Editing a nanobody against a DUF1508 protein

The starting design was a nanobody that sat across the strands of a DUF1508 domain-containing protein from Flavobteriaceae and reached along the adjoining loop to a helix. All structures and binding effects here came from computation, and none was measured.

Target sequence: MSVFVINKRFDGNYKFVFSNRKGKIIFTSISCKRKSDCQLIIEALQNNYDMFVITKTKTPRGKFFFRVSKGGLVLASSRRYASDYSLQKGIDYANRWIEQSEMLDLPEEDDVFSTPAEDIFTS

Starting nanobody: QLQLVESGGGLVQAGGSLRLSCTASGSYKYMGWFRQGPGKEREFVAVINSDGDFTYYVDSVKGRFTISRDNAKNTLYLQMNSLKSEDTAVYYCAAFDSSGGRTRDYWGKGTRVTVSS

Predicted starting complex, target first:
């Protein structure tokens, strides 16, 4: 089972990752202004993956990564791989499991916690 | 009827270890730990699925914290090693569904962890 995890960053923007069963990140999205932007991109990846383009890149230092794009817009980049072989295994994993993945939409501060931390520690 | 009860919090010195437990009255696809430190917003710590074959951690605790569950006892654990002062927080147990089938989130009342230097 593979999972998309949406995380809120300290700057208030959102990113998502696509991870394998052990939480190893396969690729990370660009920053999104709203959580709903991340949700829409994830839903498109899950339902219309054939409309996305995977592009391999080799860095000047000899590392490999791939980009995920749609309509010429890069939406996500993979972690770095030491070889083309390991890069291709990462791509194959995404190709195989992305449409069967789950979305883990972690709760936000306002939805989950109403009690300030100071109140908790002063009692 | 649905209850989550955390335990195992306390005072510990930096570098020490502590294990948190959370007993649930039912079974959920995802269970996890969240925390809120003094003067900070609440943050995600770790999550595990029902089979225990998916785990995910916030970067600041990777390699130090281990989430696990015992489905026979409906109990969630968080093993915390190499504790730092920044780990001082109230730790909350949560149970929830993640996707379009998400119905609601359940939360414990929290257990306090204080890491002294």

Residues are numbered sequentially along each chain, without an antibody scheme. The binder's Phe54 and Tyr56 covered a patch including target Val3, Val5 and Val17. Binder Tyr30, Val47, Phe96 and Ser98 gathered around target Leu104, while binder Lys29 and Tyr30 made polar contacts with target Glu102. Farther along, the nanobody's framework met target Leu106, Pro107 and Phe113. This was the first baseline, meaning the best design so far, on which each round's edits were made.

1. The first round combined F54H and Y56H. Once these edits were made, the binder was predicted to hold the target far more loosely. Binder Phe54 had rested on target Met1, Val3 and Arg21, and binder Tyr56 on target Val5, Val17 and Gly23. With histidines there, no reliable pose emerged. Smaller, more polar rings probably suited this greasy patch poorly, though neither edit could be blamed alone. The baseline stood.

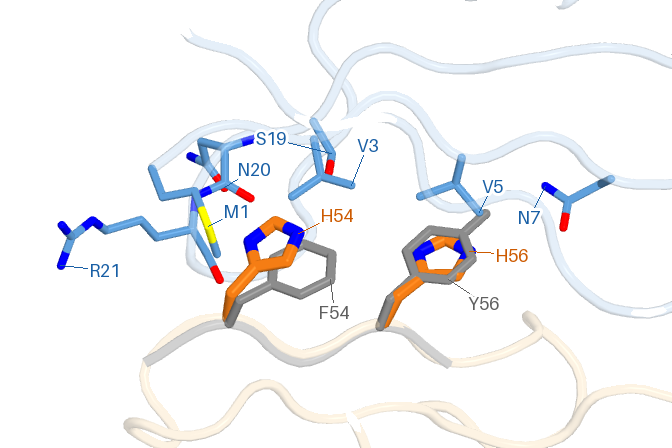
F54H and Y56H laid onto the earlier pose, with old side chains in gray, new ones in orange, and target residues including Val3, Val5 and Arg21 in blue. Throughout, dashed lines are the polar contacts of just the one model drawn; only those that persist from model to model count as bonds in the text.

2. Next came Y56N alone. One would expect this variant to bind far more weakly than the baseline. It could not be placed on the target with confidence and was dropped. Asparagine is short and polar, so I infer that it could not replace the ring's broad contact with target Val5 and Val17.

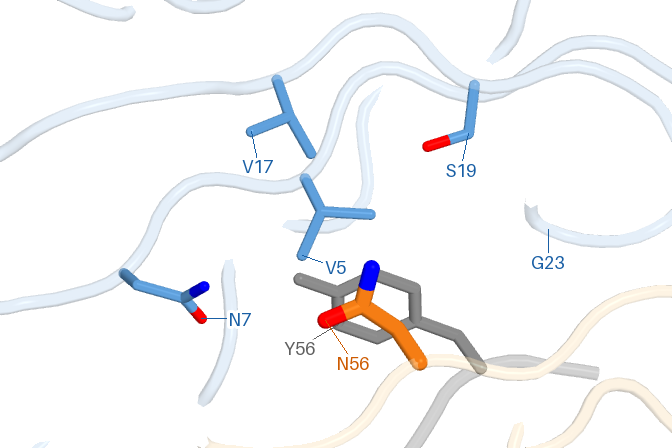
Y56N beside target Val5, Asn7 and Val17.

3. This round paired N49L with S98F. My read of the prediction: probably a large loss in affinity. Binder Asn49 had touched target Met1, while binder Ser98 had hydrogen-bonded to the backbone of target Met103 and leaned on Leu104. Both replacements lacked hydrogen-bonding side chains, which may have mattered near exposed backbone. With no dependable pose to inspect, the cause stayed open, and neither edit was kept.

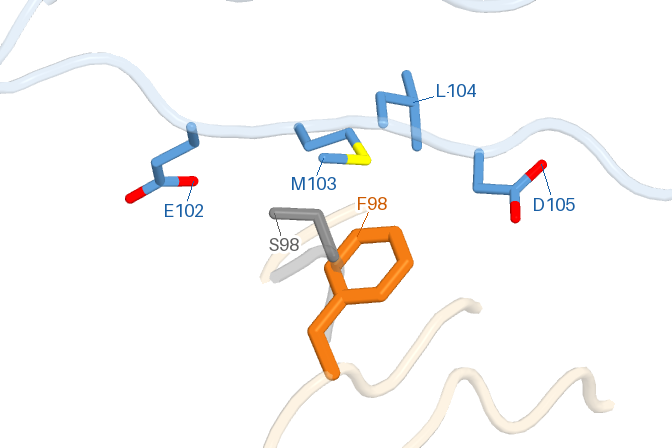
S98F near target Met103, Leu104 and Asp105.

4. For the variant with N49S and R102K, we'd expect binding on par with the baseline's. Binder Ser49 no longer held steady contact with target Met1, and binder Lys102 lost the hydrogen bond that arginine had made to the backbone of target Asp105. Apparently those contacts had contributed little. The starting design remained the baseline.

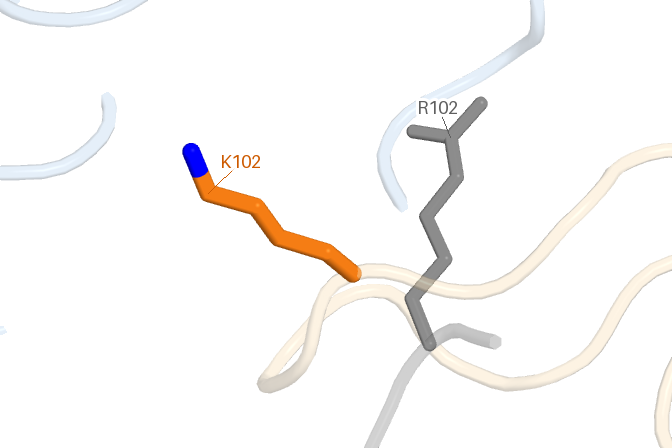
R102K, with the old binder laid onto the new pose and no target residue near enough to draw.

5. Where Y30R and R102Y were made together, predicted affinity fell steeply. Binder Tyr30 had done double duty, hydrogen-bonding to target Glu102 while lying against Leu104. Arginine could in principle pair with the glutamate, but would offer the leucine no aromatic ring. Since the previous round had tolerated losing binder Arg102's hydrogen bond, I suspect Y30R, although the edits were not separated. The variant had no trustworthy pose and was set aside.

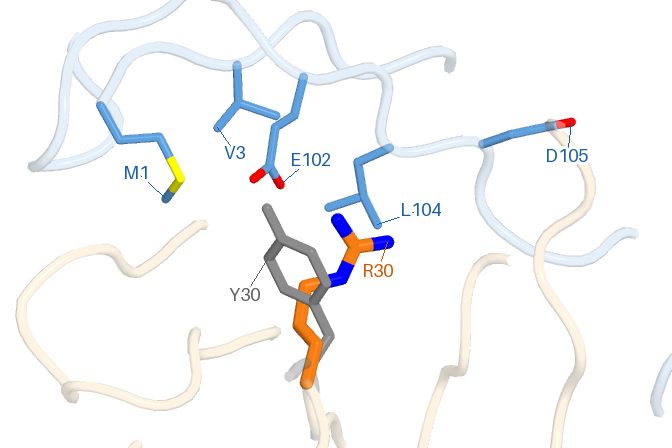
Y30R laid onto the earlier pose, near target Glu102 and Leu104.

6. The next edits were V47F and Y56I. This variant's computed affinity decreased sharply, and the baseline stayed. Binder Val47 had fitted against target Leu104, where phenylalanine may have been too bulky. Isoleucine kept binder position 56 hydrophobic but gave up the flat ring that had reached target Val5 and Val17. Either change could explain why no convincing complex formed.

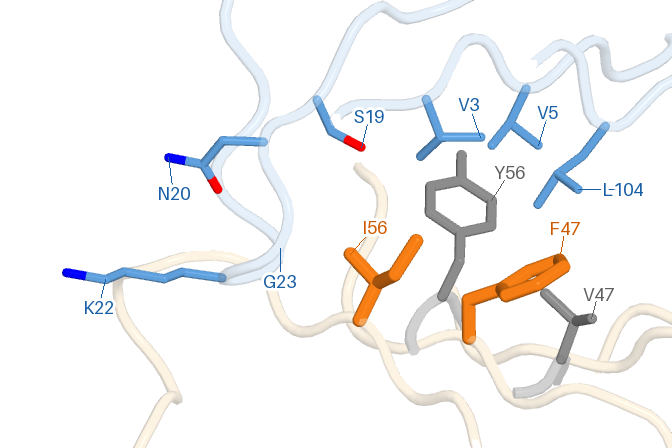
Y56I and V47F with target Val3, Val5, Gly23 and Leu104.

7. Y30R returned, now with S98Y. With both in place, the modelled binder held the target far more loosely. Its placement became uncertain, and it was discarded. Both original residues had touched target Leu104, so the pair may have disturbed the packing around it. Suspicion of Y30R grew, but tyrosine at binder position 98 could also have been responsible.

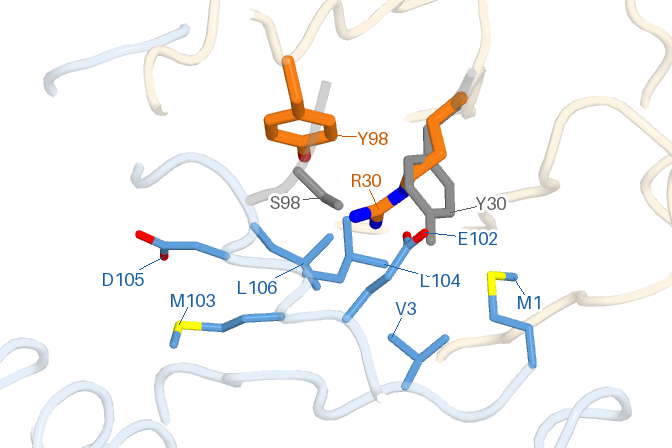
Y30R and S98Y laid onto the earlier pose, around target Glu102, Met103 and Leu104.

8. This round tried K29I alone. One would expect much weaker binding than the baseline's. Binder Lys29 had formed a salt bridge with target Glu102, and the isoleucine variant found no settled pose. Perhaps that glutamate needed a positive partner, which in this design only Lys29 supplied. Alternatively, a branched hydrophobic residue may have suited the binder's loop poorly. The edit was not kept.

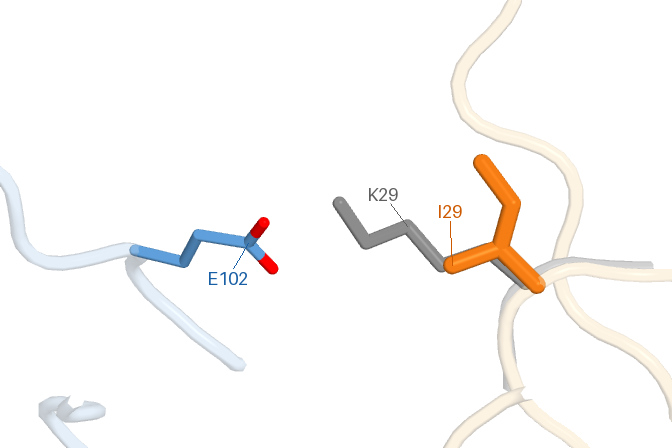
K29I laid onto the earlier pose, beside target Glu102.

9. Then came F54M with R102L. My read: probably a large drop in predicted affinity. Flexible methionine replaced the ring lying on target Met1, Val3 and Arg21, and leucine's side chain could not hydrogen-bond to target Asp105. Losing the ring seemed the likelier cause, but without a credible pose or separate edits, that remained an inference. The baseline was unchanged.

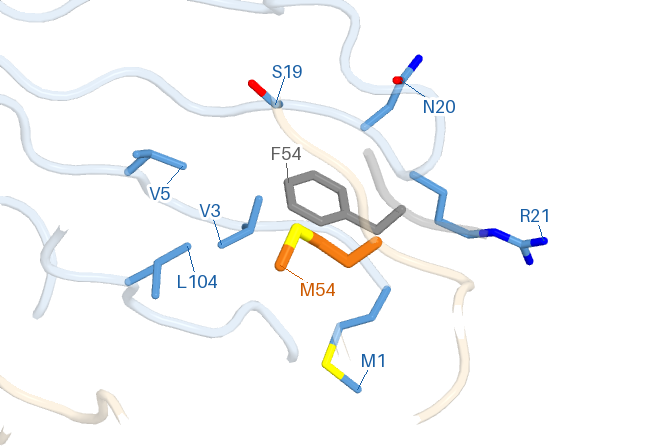
F54M among target Met1, Val3, Val5 and Arg21.

10. For Y56R with R102G, we'd expect binding far weaker than the baseline's. No binding arrangement could be trusted, and both edits were dropped. Arginine brought a charge to the position facing target Val5 and Val17, while glycine may have loosened the binder's loop. Every variant so far that lacked binder Tyr56 had fared badly, suggesting that the patch favored its large, uncharged ring.

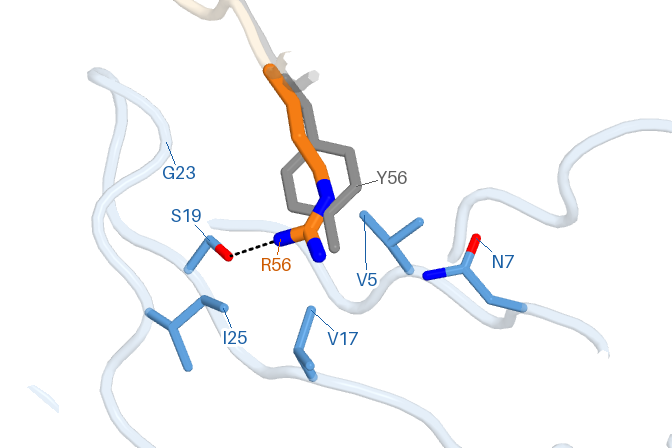
Y56R near target Val5, Val17 and Ile25.

11. Where N49R was made, the binder's predicted affinity climbed. Asparagine had simply rested against target Met1. Arginine hydrogen-bonded to the backbones of target Met1 and Arg21 and formed a salt bridge with Glu102. Its length and charged tip probably let it tie together groups that asparagine could not span. Elsewhere, binder Phe54 gained contact with target Gly23 and binder Tyr56 with target Ile25, while binder Thr55 lost its backbone hydrogen bonds to target Arg21 and Gly23. This variant became the baseline.

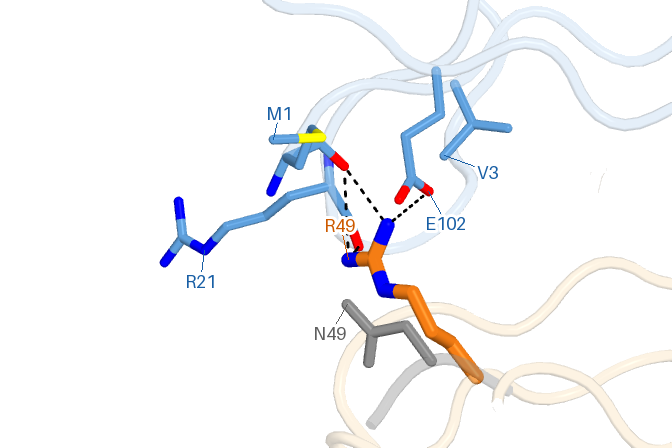
N49R with target Met1, Val3, Arg21 and Glu102.

12. The following round made R49I. The variant's modelled affinity decreased greatly. Isoleucine still touched target Met1, but the hydrogen bonds and salt bridge vanished, as did the neighboring contacts just gained. The binder moved, and its framework picked up target Ile120 and Phe121, evidently without compensating. This supported the idea that arginine's polar tip mattered, and binder Arg49 stayed.

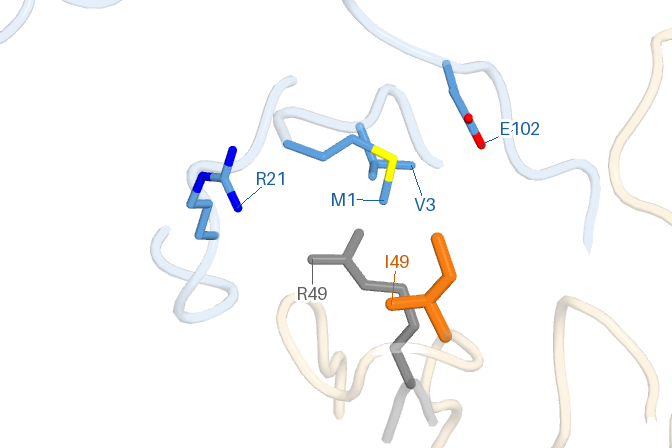
R49I with target Met1, Val3, Arg21 and Glu102.

13. Once F96L and R102N were introduced, the binder was predicted to bind about as before. Binder Phe96 had contacted target Leu104, Leu106 and Pro107, whereas leucine kept only Pro107. Binder position 102 had no lasting contact before or after. The pose shifted, and binder Arg42 lost touch with target Phe113. The ring at binder position 96 thus looked dispensable, but with no clear gain, neither edit was carried forward from this round.

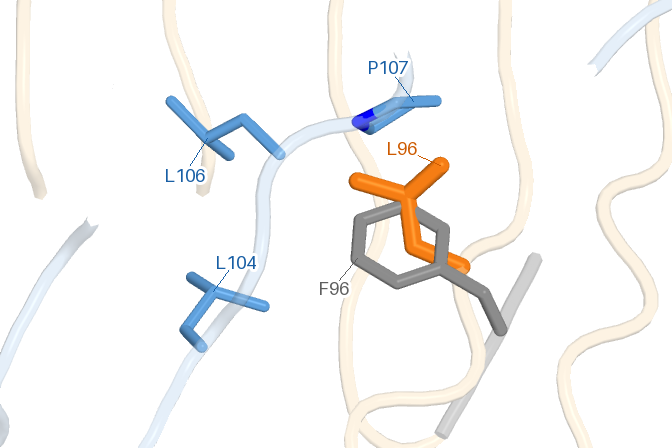
F96L beside target Leu104, Leu106 and Pro107.

14. This round combined F54W and S98R. One would expect this variant to bind more tightly than the baseline. In a shifted pose, binder Trp54 retained phenylalanine's packing against target Val3, Arg21 and Gly23, added Val5, Lys22 and Leu104, and hydrogen-bonded to Ser19, though a backbone bond to Arg21 was lost. Binder Ser98 had only grazed target Met103. Arginine there lay along target Leu104, Asp105 and Pro107 and hydrogen-bonded to that aspartate's backbone. Both edits added packing surface with a hydrogen-bond donor attached, so either or both may have helped. They entered the baseline together.

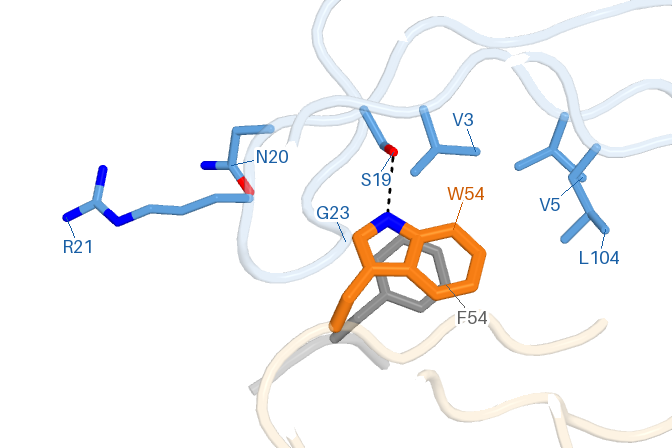
F54W among target Val3, Val5, Ser19, Arg21 and Leu104.

15. Next was W54Q. My read of the computed result: probably a large loss in affinity. Glutamine can donate a hydrogen bond as tryptophan does, yet the variant had no well-defined pose. The broad ring spanning target Val3, Val5 and Leu104 was probably what counted most, and binder Trp54 was retained.

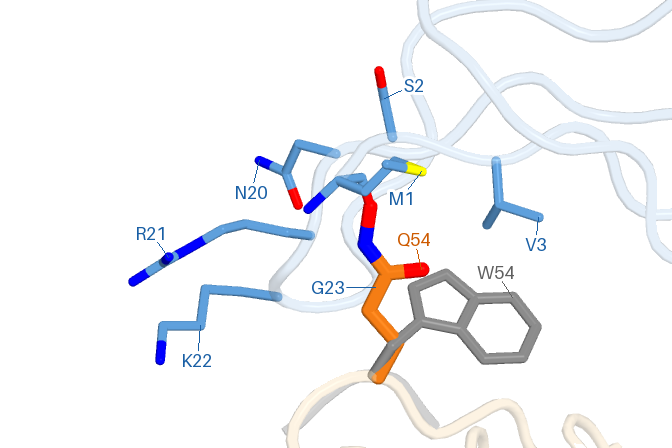
W54Q near target Met1, Val3, Arg21 and Lys22.

16. For Y30H with R98Y, we'd expect binding much weaker than the baseline's. Binder His30 preserved the hydrogen bond to target Glu102 and the contact with Leu104. Binder Tyr98, however, only brushed target Met103, Leu104 and Asp105, lacking arginine's backbone hydrogen bond, and the pose moved. The contacts pointed toward R98Y, although a smaller ring at binder position 30 might also have cost something. Neither edit was adopted.

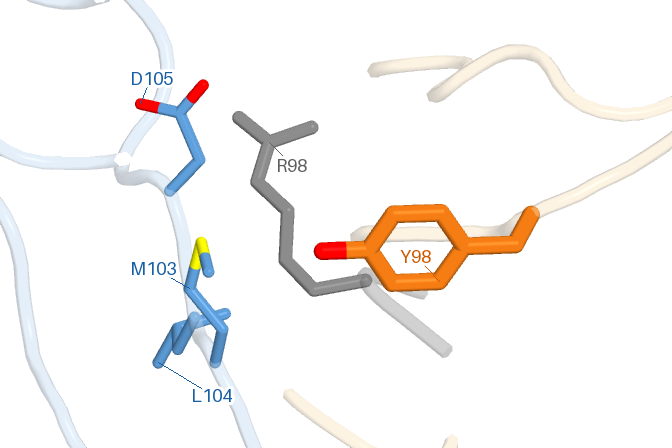
R98Y, with the old binder laid onto the new pose, near target Met103, Leu104 and Asp105.

17. Where T55N and Y56S were made, expected affinity dropped a long way. Binder position 55 skimmed target Lys22 and Gly23 with either residue. Binder Tyr56 had covered target Val5, Val17 and Ile25 and hydrogen-bonded to Asn7, whereas serine held no consistent contact in the altered pose. Uncovering that hydrophobic patch was the likely cause, in line with round 2. The baseline held.

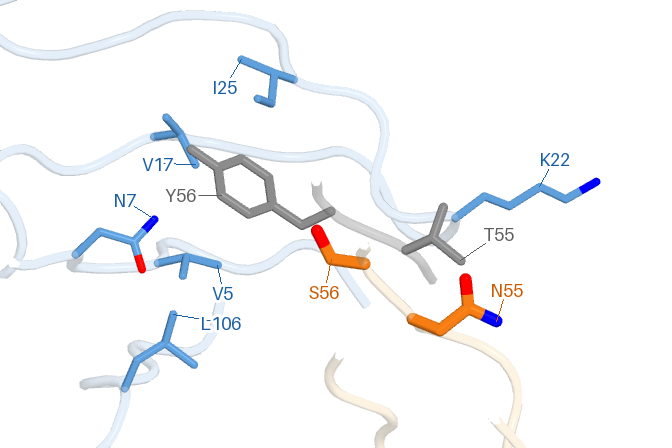
Y56S and T55N with target Val5, Asn7, Val17, Lys22 and Ile25.

18. This round paired K29N with F96L. The variant's predicted affinity increased, and it became the baseline. Binder Asn29 gave up the salt bridge to target Glu102, and binder Leu96 kept target Pro107 but lost Leu104, so the contacts did not explain the gain. As for the contrast with round 8, binder Arg49 now also paired with target Glu102, perhaps making the lysine unnecessary. Asparagine may also have suited the loop better than isoleucine.

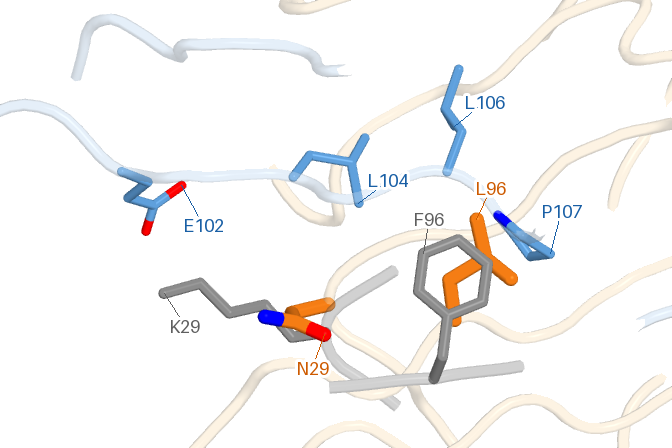
F96L and K29N with target Glu102, Leu104, Leu106 and Pro107.

19. Once R98N and D105I were made in the binder, it was predicted to hold the target more loosely. Binder Arg98 had lain against target Leu104 and hydrogen-bonded to the backbone of target Asp105. Asparagine made only glancing contacts along that strand. The binder's own position 105 touched target Pro107 with either side chain. The pose shifted, bringing binder Tyr56 against target Leu106. Asparagine's shorter reach seemed the likelier problem, though it was not tested alone, and both edits were dropped.

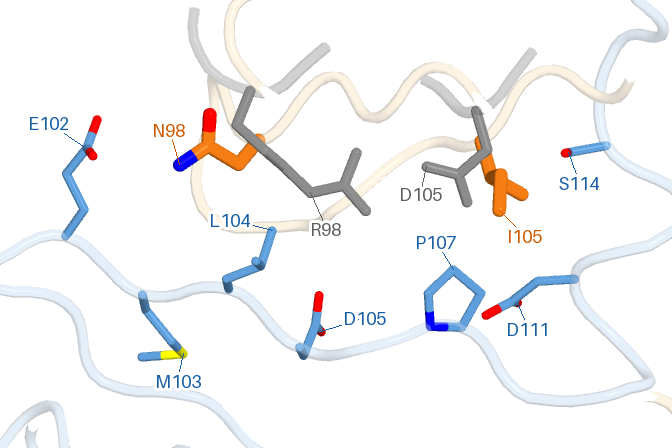
R98N and D105I near target Met103, Leu104, Asp105 and Pro107.

The best design overall came from round 18 and carried K29N, N49R, F54W, F96L and S98R. It had a confidently modelled interface and was predicted to bind far better than the start.

Final nanobody: QLQLVESGGGLVQAGGSLRLSCTASGSYNYMGWFRQGPGKEREFVAVIRSDGDWTYYVDSVKGRFTISRDNAKNTLYLQMNSLKSEDTAVYYCAALDRSGGRTRDYWGKGTRVTVSS

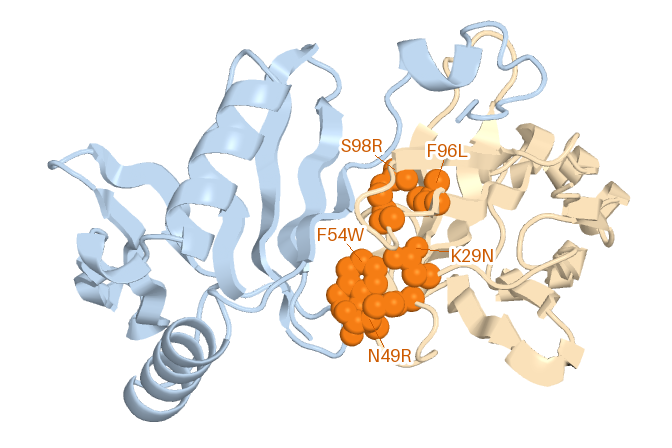
The whole final complex, with the target in pale blue, the binder in pale orange, and side chains that differ from the start as orange spheres.

So what did this target want from a binder? The predictions favored large aromatic residues over its hydrophobic strands: tryptophan at binder position 54, covering target Val3, Val5 and Leu104 and bonding to Ser19, and tyrosine at binder position 56, covering target Val5, Val17 and Ile25. They also favored long hydrogen-bond donors, most clearly binder Arg49, reaching target Glu102 and the Met1 backbone, and probably binder Arg98, reaching the backbone of target Asp105.

Binder Tyr30 and Val47 looked worth keeping against target Leu104, although neither was edited alone, and the framework's Phe34, Phe44 and Trp107 covered the target's Leu106 and Pro107 in both the first and final designs. There was more freedom at binder position 96, which accepted leucine, at 102, which accepted lysine or asparagine, and at 29, which accepted asparagine with Arg49 present. The predictions argued against small or nonaromatic residues at binder positions 54 and 56, against purely hydrophobic ones at 49, against trading away Arg98 and, more tentatively, against leaving target Glu102 without a positive partner.